Mutational analysis of a minibinder against a PaaI family thioesterase from Intestinimonas

Target thioesterase sequence: MDSCSKPIPIPEGLLLCHDPFALYNHIKITALFDDGSATGELTIRPDSLNPYGIVHGGCLTTLADTVGGWGVYAATKRPCVTASYTLNFLRPAKGNCDQKIFCRAVPEKIGNKLCVYRLIITNESGTELSTGLFTFFLVETPISNPVSIPSEHA

Starting sequence of the 68-residue minibinder: QFSQKEIDAIMSFITDALKHDGYTVDKKELEEVIKSAGGDYEKLYKALRDMFKKKGQESPSLQFILNF

In silico complex, binder last:
Amino acid sequence: MDSCSKPIPIPEGLLLCHDPFALYNHIKITALFDDGSATGELTIRPDSLNPYGIVHGGCLTTLADTVGGWGVYAATKRPCVTASYTLNFLRPAKGNCDQKIFCRAVPEKIGNKLCVYRLIITNESGTELSTGLFTFFLVETPISNPVSIPSEHA
Amino acid sequence: QFSQKEIDAIMSFITDALKHDGYTVDKKELEEVIKSAGGDYEKLYKALRDMFKKKGQESPSLQFILNF
């Protein structure tokens, strides 16, 4: 049985402002859905590449981790940390700069404390380059002291 | 400047996070802050963060979005 997921309107440029590592890797979140699925992309740049001219596995892992984490937010409205993952690099991601690598995160389990997501990374032709599973731990909302805005020193 | 579509998405995303946690916000005030950023998402992020930190906002969803 298939259910229709609905896209959540997103302010694309706002989602990663607190995630400079994702921005450093040229990642964007492109869609969030109310069923907890998410999509994103990485634009290939010279600093994305390993010494052989292939997109670095670390960049692909960051893409999957970032998209998966926002999937968890879409499903739960809660922050998470990555507990564990496996990602299999099945085909090389050719290092053609300015081309894009796409990621889709699909929830396998949305639990009270843990979420399990399937991650699929494809090239522009739709060829599967990498697949894996990520386990995210839902973070208890910490009681944080409000950061005082520096007062003027008169 | 943000387009009207972008303004609506920002408004919806912020208000939905607040609503999830049982909070509201003055939408006129929020819209003014969004427009003050002039289409620059980094300025927007900082302005929203400052606004809600000053208000002592404790919505966990919003705290995640704006990292405060």

The site on the target comprises a nonpolar loop from Ile8 to Pro11, a helical stretch from Glu12 to Leu15, the loop residues Cys17 and His18, and Leu32 on a strand. It also takes in the helical residues Trp70, Tyr73 and Thr76 and the following loop, Lys77 to Pro79.

In the starting design, helix 1 of the binder sets Ile10 against target Pro11, His20 against target Lys77, and Phe13 among target Ile10, Pro11, Leu15, Leu32 and Tyr73. From helix 3, Tyr41 covers target Gly13 and Leu14, and Tyr45 meets target Leu14, Cys17 and His18. In helix 4, Ser61 hydrogen-bonds to the backbone of target Lys77, Phe64 lies against target Trp70, Tyr73 and Pro79, and Ile65 touches target Tyr73. The binder's loop residue Asn67 rests on target His18.

All structures and outcomes described here are predictions from models, and none has been checked by experiment. Each variant carries mutations in the binder and is compared with the parent sequence, meaning the best design up to that point.

(1) With histidine in place of Tyr45, the variant underperforms in silico. The smaller ring still reaches target Leu14, Cys17 and His18 from helix 3 and adds a hydrogen bond to His18, while binder Phe13 picks up target Ile8. These apparent gains do not explain the decline. The starting design remains the parent.

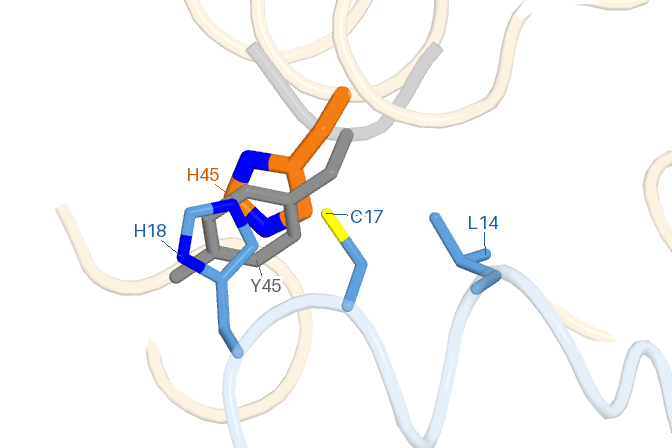
Histidine (orange) in place of binder Tyr45 (gray), with target Leu14, Cys17 and His18 in blue. Throughout, dashed lines are the polar contacts of just the one model drawn; the discussion ignores those that don't recur across predictions.

(2) Leucine in place of Ala9 and methionine in place of Phe13 together make the modelled interface deteriorate sharply. In the parent, Ala9 only grazes target Ile10 and Pro11, whereas Phe13, a turn along helix 1, sits within a hydrophobic cluster. The variant cannot be placed reliably on the target. Crowding by leucine or the exchange of a rigid ring for a flexible chain could each be responsible.

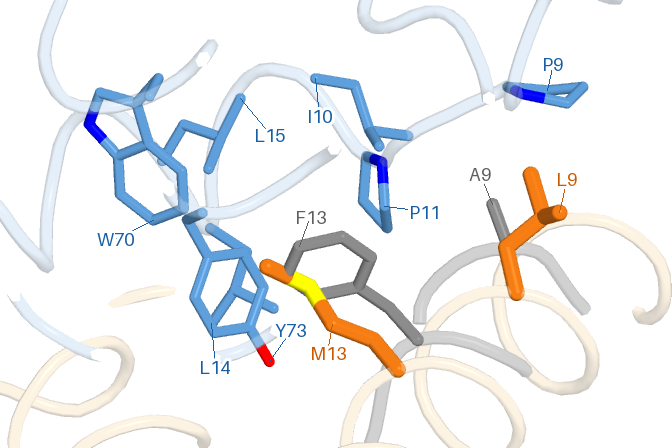
Leucine and methionine in place of binder Ala9 and Phe13, near target Pro9, Ile10, Pro11, Leu15 and Tyr73.

(3) Asparagine in place of Tyr41 underperforms by a wide margin in silico. The tyrosine of helix 3 lies over target Gly13 and Leu14, and without it no dependable binding mode is predicted. Glycine leaves the backbone exposed to a flat ring, and a short polar amide probably cannot cover that surface.

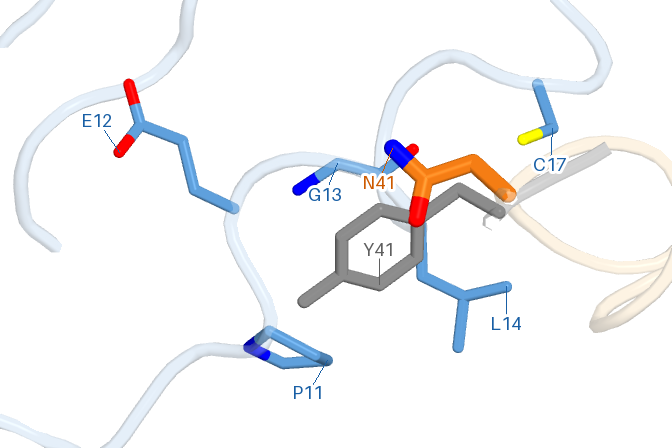
Asparagine in place of binder Tyr41, superimposed on the parent's pose, with target Pro11 to Leu14 and Cys17.

(4) The modelled interface deteriorates with valine in place of Ile14 and leucine in place of Ile65. Binder position 14 has no persistent target contact with either side chain. Leu65 keeps target Tyr73 and adds Trp70, and the binder moves so that its Glu6 meets target Pro11 and hydrogen-bonds to the Glu12 backbone, while its Tyr45 bonds to the backbone of target Gly13. The added contacts leave the result unexplained, and neither mutation can be singled out.

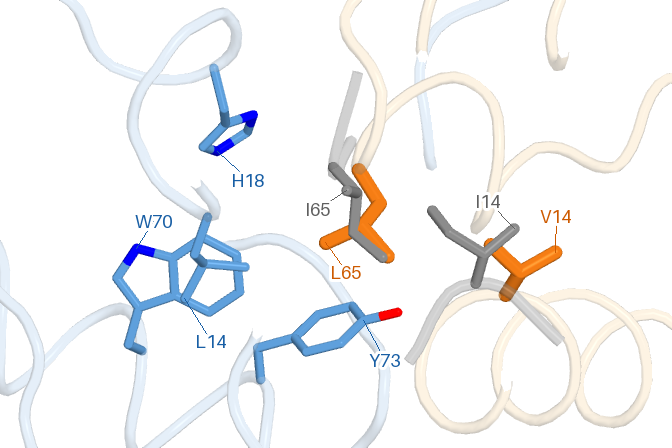
Valine and leucine in place of binder Ile14 and Ile65, with target Leu14, His18, Trp70 and Tyr73.

(5) A variant with threonine in place of Leu48 underperforms the parent in silico. The leucine, in helix 3, brushes target Leu14, but threonine makes no lasting contact. The binder repositions: its Glu6 and Ala9 gain target Pro11 and Glu6 bonds to the target Glu12 backbone, but Phe13 loses target Leu15 and Tyr45 loses target Leu14. Leu48 may therefore support the hydrophobic packing around it.

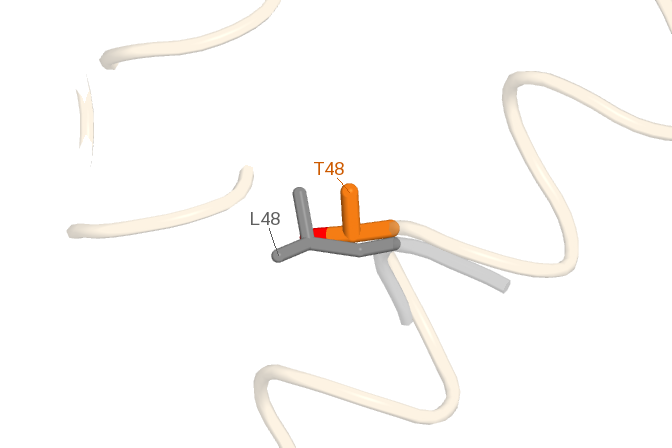
Threonine in place of binder Leu48, with the parent superimposed on the variant's pose.

(6) Proline in place of His20 causes a large deterioration of the modelled interface. The histidine lies against target Lys77, whereas the variant has no well-defined position on the target. Proline lacks the amide hydrogen that helices use for backbone bonding, so it may distort helix 1 as well as remove that contact.

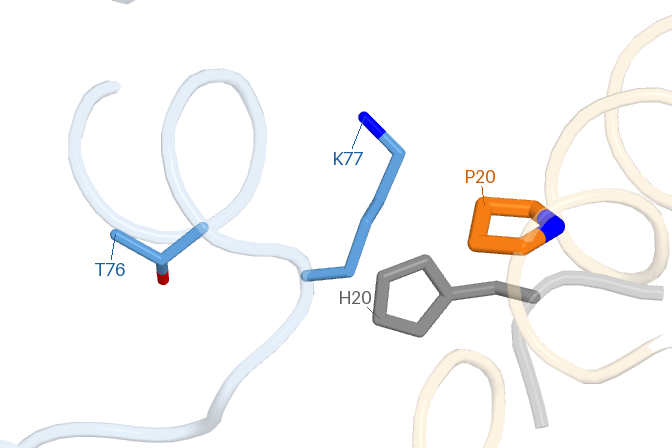
Proline in place of binder His20, beside target Thr76 and Lys77.

(7) Lysine in place of Tyr45 performs about as well as the parent in silico. It keeps target Leu14 but gives up Cys17 and His18. As the binder shifts, its Ala9 and Ser12 reach target Pro11 and Pro9, respectively, and its Asp16 forms a salt bridge with target Lys77; meanwhile Ile65 leaves target Tyr73 and Asn67 leaves target His18. Gains and losses appear to cancel, and the mutation is not carried forward.

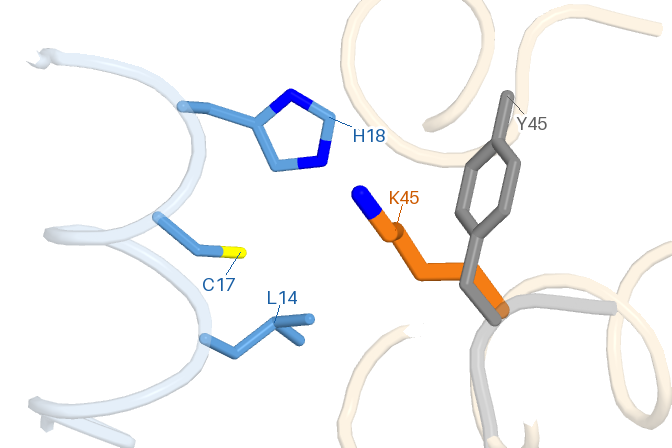
Lysine in place of binder Tyr45, with target Leu14, Cys17 and His18 and the parent superimposed on the variant's pose.

(8) With valine in place of Phe64, the variant outperforms the parent in silico. Valine touches the same target residues as the ring, Trp70, Tyr73 and Pro79, and the binder settles into a new position in which its Ile65 also reaches target Leu14. A compact nonpolar side chain plausibly lets helix 4 fit more snugly against these bulky rings. This variant becomes the parent sequence.

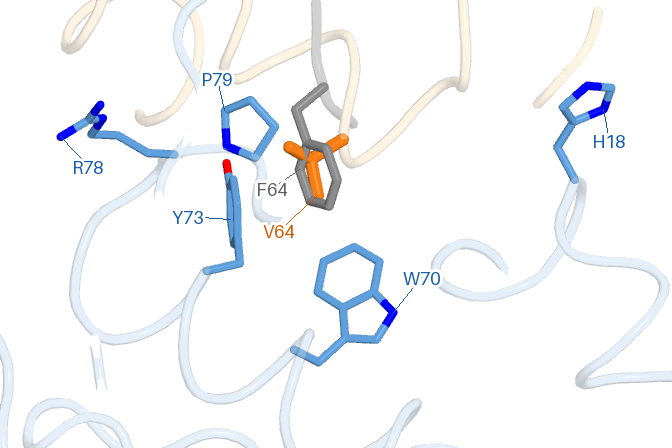
Valine in place of binder Phe64, with target His18, Trp70, Tyr73, Arg78 and Pro79.

(9) Alanine in place of Ser61 and glycine in place of Asn67 together improve the modelled interface greatly. Ala61 loses the serine's hydrogen bond to the backbone of target Lys77, but stays against that residue and adds target Tyr73. Gly67 only skims target His18, on which the asparagine rested, and the backbone of binder Val64 now hydrogen-bonds to that histidine. Smaller side chains may allow a closer approach, although the share of each mutation is unknown. Both join Val64 in the parent sequence.

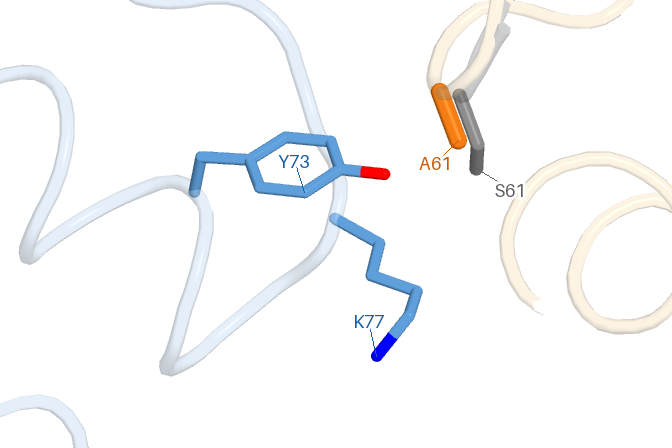
Alanine in place of binder Ser61, with target Tyr73 and Lys77.

(10) Leucine in place of Phe13 underperforms heavily in silico. In the current parent the ring contacts target Ile8, Ile10, Pro11, Leu15, Leu32, Trp70 and Tyr73, of which leucine retains only Pro11. Binder Tyr41 and Ile65 also lose target Leu14, and Tyr45 loses target His18. New hydrogen bonds, from Tyr41 to the target Glu12 backbone and from the Ala61 backbone to target Tyr73, do not compensate. The pocket seems to need the size and shape of the ring as well as its hydrophobicity.

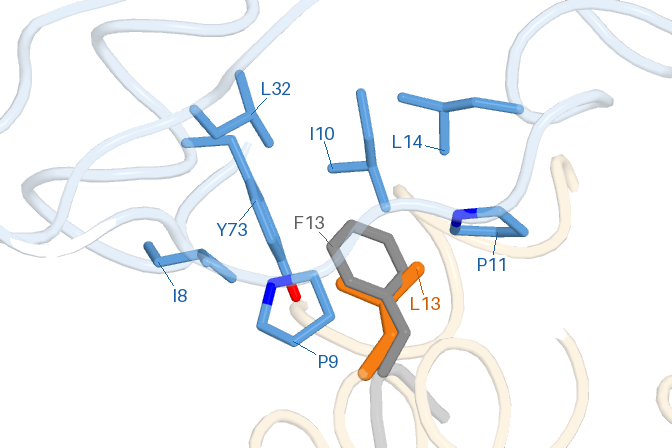
Leucine in place of binder Phe13, among target Ile8 to Pro11, Leu14, Leu32 and Tyr73.

(11) With tyrosine in place of Asp16 and phenylalanine in place of Glu58, the modelled interface deteriorates severely. Asp16 of helix 1 lies at the edge of contact with target Lys77, and the loop residue Glu58 has no consistent partner on the target. No trustworthy complex is predicted for the variant. Losing negative charge near the lysine may matter, but such sparse contacts do not account for so large an effect.

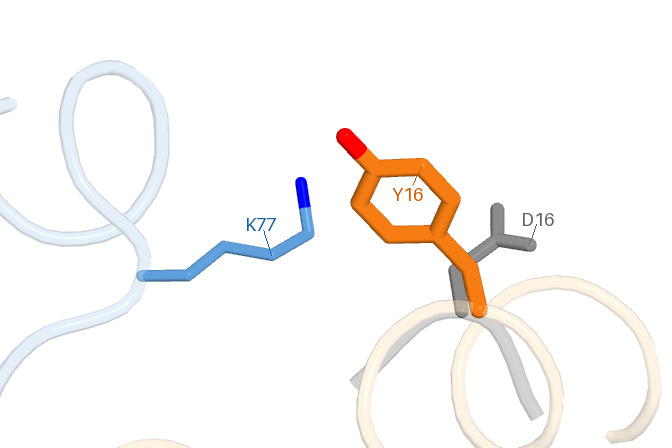
Tyrosine in place of binder Asp16, superimposed on the parent's pose, beside target Lys77.

(12) Leucine in place of Ala9, this time alone, falls far below the parent in silico. The alanine methyl group now sits against target Pro9, and the leucine variant finds no reliable placement, which suggests that there is little room between helix 1 and this loop. The same mutation may have contributed to variant 2, although that had a different parent.

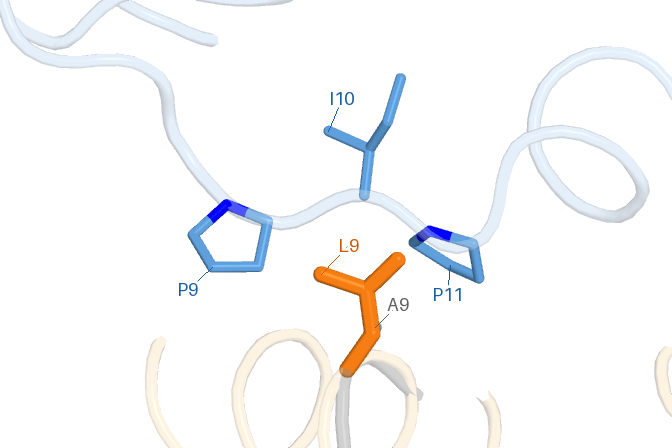
Leucine in place of binder Ala9, superimposed on the parent's pose, with target Pro9, Ile10 and Pro11.

(13) Arginines in place of both Tyr41 and Tyr45 give a much poorer modelled interface. Arg41 keeps target Gly13 but loses Pro11 and Leu14, and Arg45 keeps target Cys17 and His18 but likewise loses Leu14. Binder Phe13 also parts from target Ile10. Neighbouring positive charges may repel each other, and they probably cover the target's nonpolar Leu14 less well than aromatic rings do.

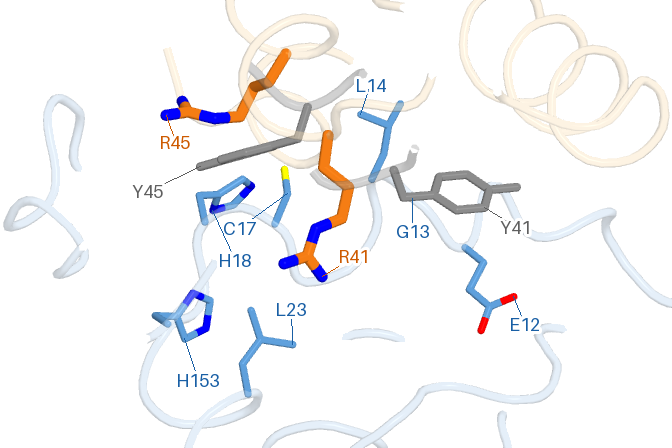
Arginines in place of binder Tyr41 and Tyr45, with target residues including Glu12, Gly13, Leu14, Cys17 and His18.

(14) The variant with phenylalanine in place of His20 greatly underperforms in silico. Histidine rests on target Lys77, but the larger, nonpolar ring yields no credible arrangement of the complex. Since phenylalanine is compatible with a helix, backbone distortion is unlikely to explain both this result and the proline one. The size or polarity of histidine may itself be important.

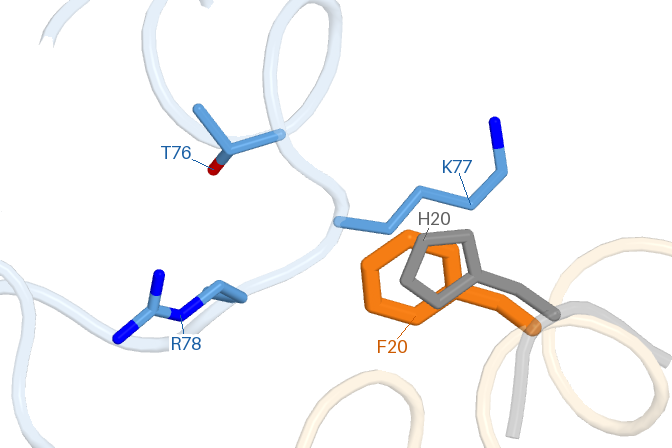
Phenylalanine in place of binder His20, superimposed on the parent's pose, with target Thr76, Lys77 and Arg78.

(15) Combining tryptophan in place of Tyr45 with lysine in place of Gln63 makes the modelled interface deteriorate steeply. Tyr45 spans target Leu14, Cys17 and His18, while Gln63 in helix 4 has no stable contact with the target. The variant's position is too uncertain for contacts to be assigned. The indole may be too bulky, but an effect of the added charge cannot be excluded.

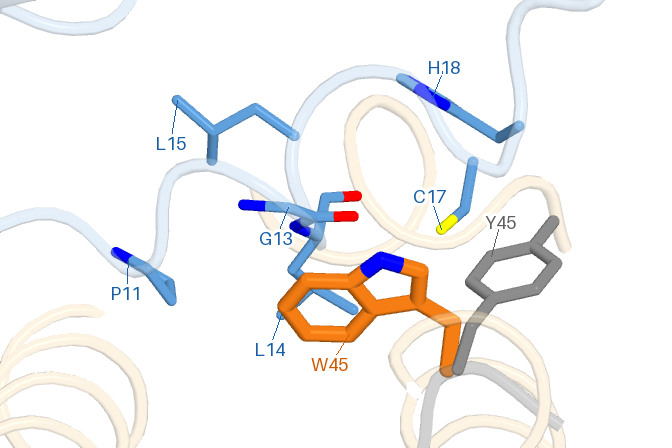
Tryptophan in place of binder Tyr45, superimposed on the parent's pose, near target Leu14, Leu15, Cys17 and His18.

(16) Valine in place of Phe13 underperforms drastically in silico. The ring's reach from the target's Ile8–Pro11 loop across to Leu32, Trp70 and Tyr73 gives way to no clear binding mode. Valine is shorter than leucine and less favorable in a helix, so the result supports the inference that this pocket must be filled.

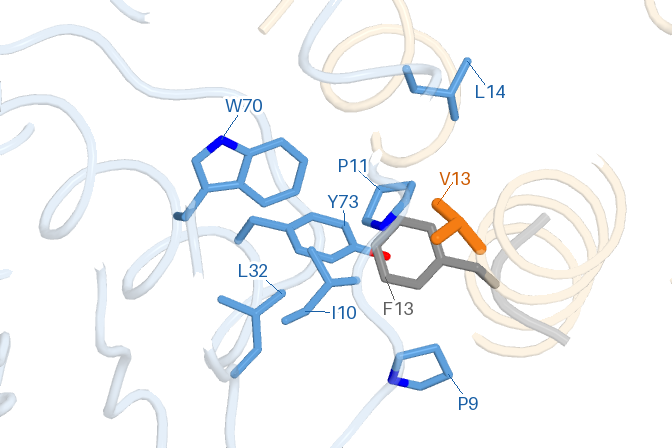
Valine in place of binder Phe13, with target Pro9 to Pro11, Leu14, Leu32, Trp70 and Tyr73.

(17) With glycine in place of Glu58 and isoleucine in place of Pro60, the modelled interface is far worse. Glu58 has no regular contact with the target, but Pro60 in helix 4 lies against target Pro79. The variant cannot be positioned with confidence. Both mutations give the backbone more freedom and could loosen the entry into helix 4, though their effects are not separable.

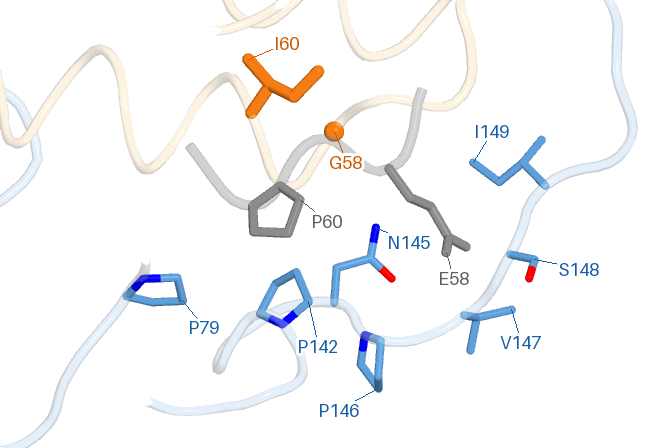
Glycine and isoleucine in place of binder Glu58 and Pro60, superimposed on the parent's pose, with target Pro79, Pro142 and Asn145 to Ile149.

(18) Leucine in place of binder Ile10, together with proline in place of Leu44, underperforms strongly in silico. In the parent, the isoleucine meets target Pro11 and Leu44 lightly touches target Leu14; the variant gives no convincing complex. Proline may disrupt helix 3, which carries Tyr41 and Tyr45, but the altered branching at position 10 could also contribute. The parent is retained.

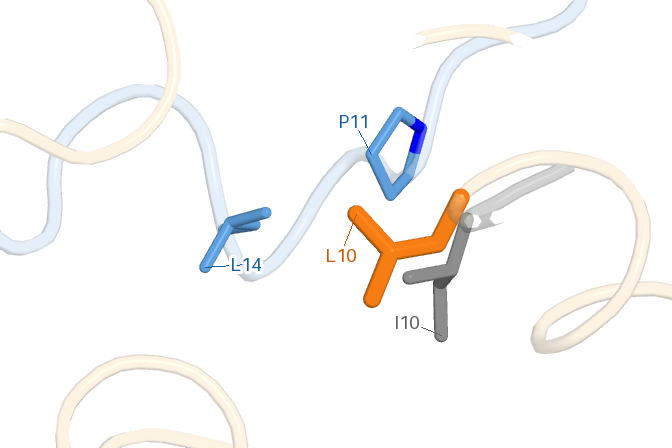
Leucine in place of binder Ile10, superimposed on the parent's pose, with target Pro11 and Leu14.

The best design overall is variant 9, with alanine in place of Ser61, valine in place of Phe64 and glycine in place of Asn67. It far outperforms the starting design in silico, and its interface is predicted with confidence.

Final binder sequence: QFSQKEIDAIMSFITDALKHDGYTVDKKELEEVIKSAGGDYEKLYKALRDMFKKKGQESPALQVILGF

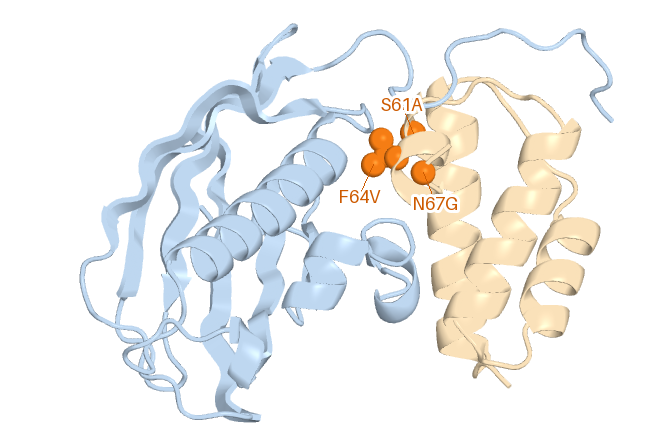
The final complex, with the target in pale blue, the binder in pale orange and the changed positions 61, 64 and 67 as orange spheres.

The predictions favor a largely hydrophobic interface anchored by binder Phe13, whose ring fills the pocket formed by target Ile8, Ile10, Pro11, Leu15, Leu32, Trp70 and Tyr73. On the same helix, they favor a small residue at position 9 against target Pro9 and histidine at position 20 against target Lys77, with binder Ile10 resting on target Pro11. On helix 3, Tyr41, Tyr45 and Leu48 surround target Leu14. Position 41 appears to need a broad ring and position 48 a nonpolar chain, while position 45 accepts lysine in the starting design without benefit.

On helix 4 and just beyond it, compact residues are preferred: Val64 against target Trp70, Tyr73 and Pro79, and Ala61 with Gly67, assessed only as a pair. Binder Pro60 on target Pro79 and Ile65 on target Leu14 and Tyr73 complete this face. The models argue against smaller aliphatic residues at binder position 13, added bulk at 9, proline or phenylalanine at 20, paired arginines at 41 and 45, and probably new prolines within helices. Extra hydrogen bonds alone are a poor guide to predicted binding here, since several variants gain them and still underperform.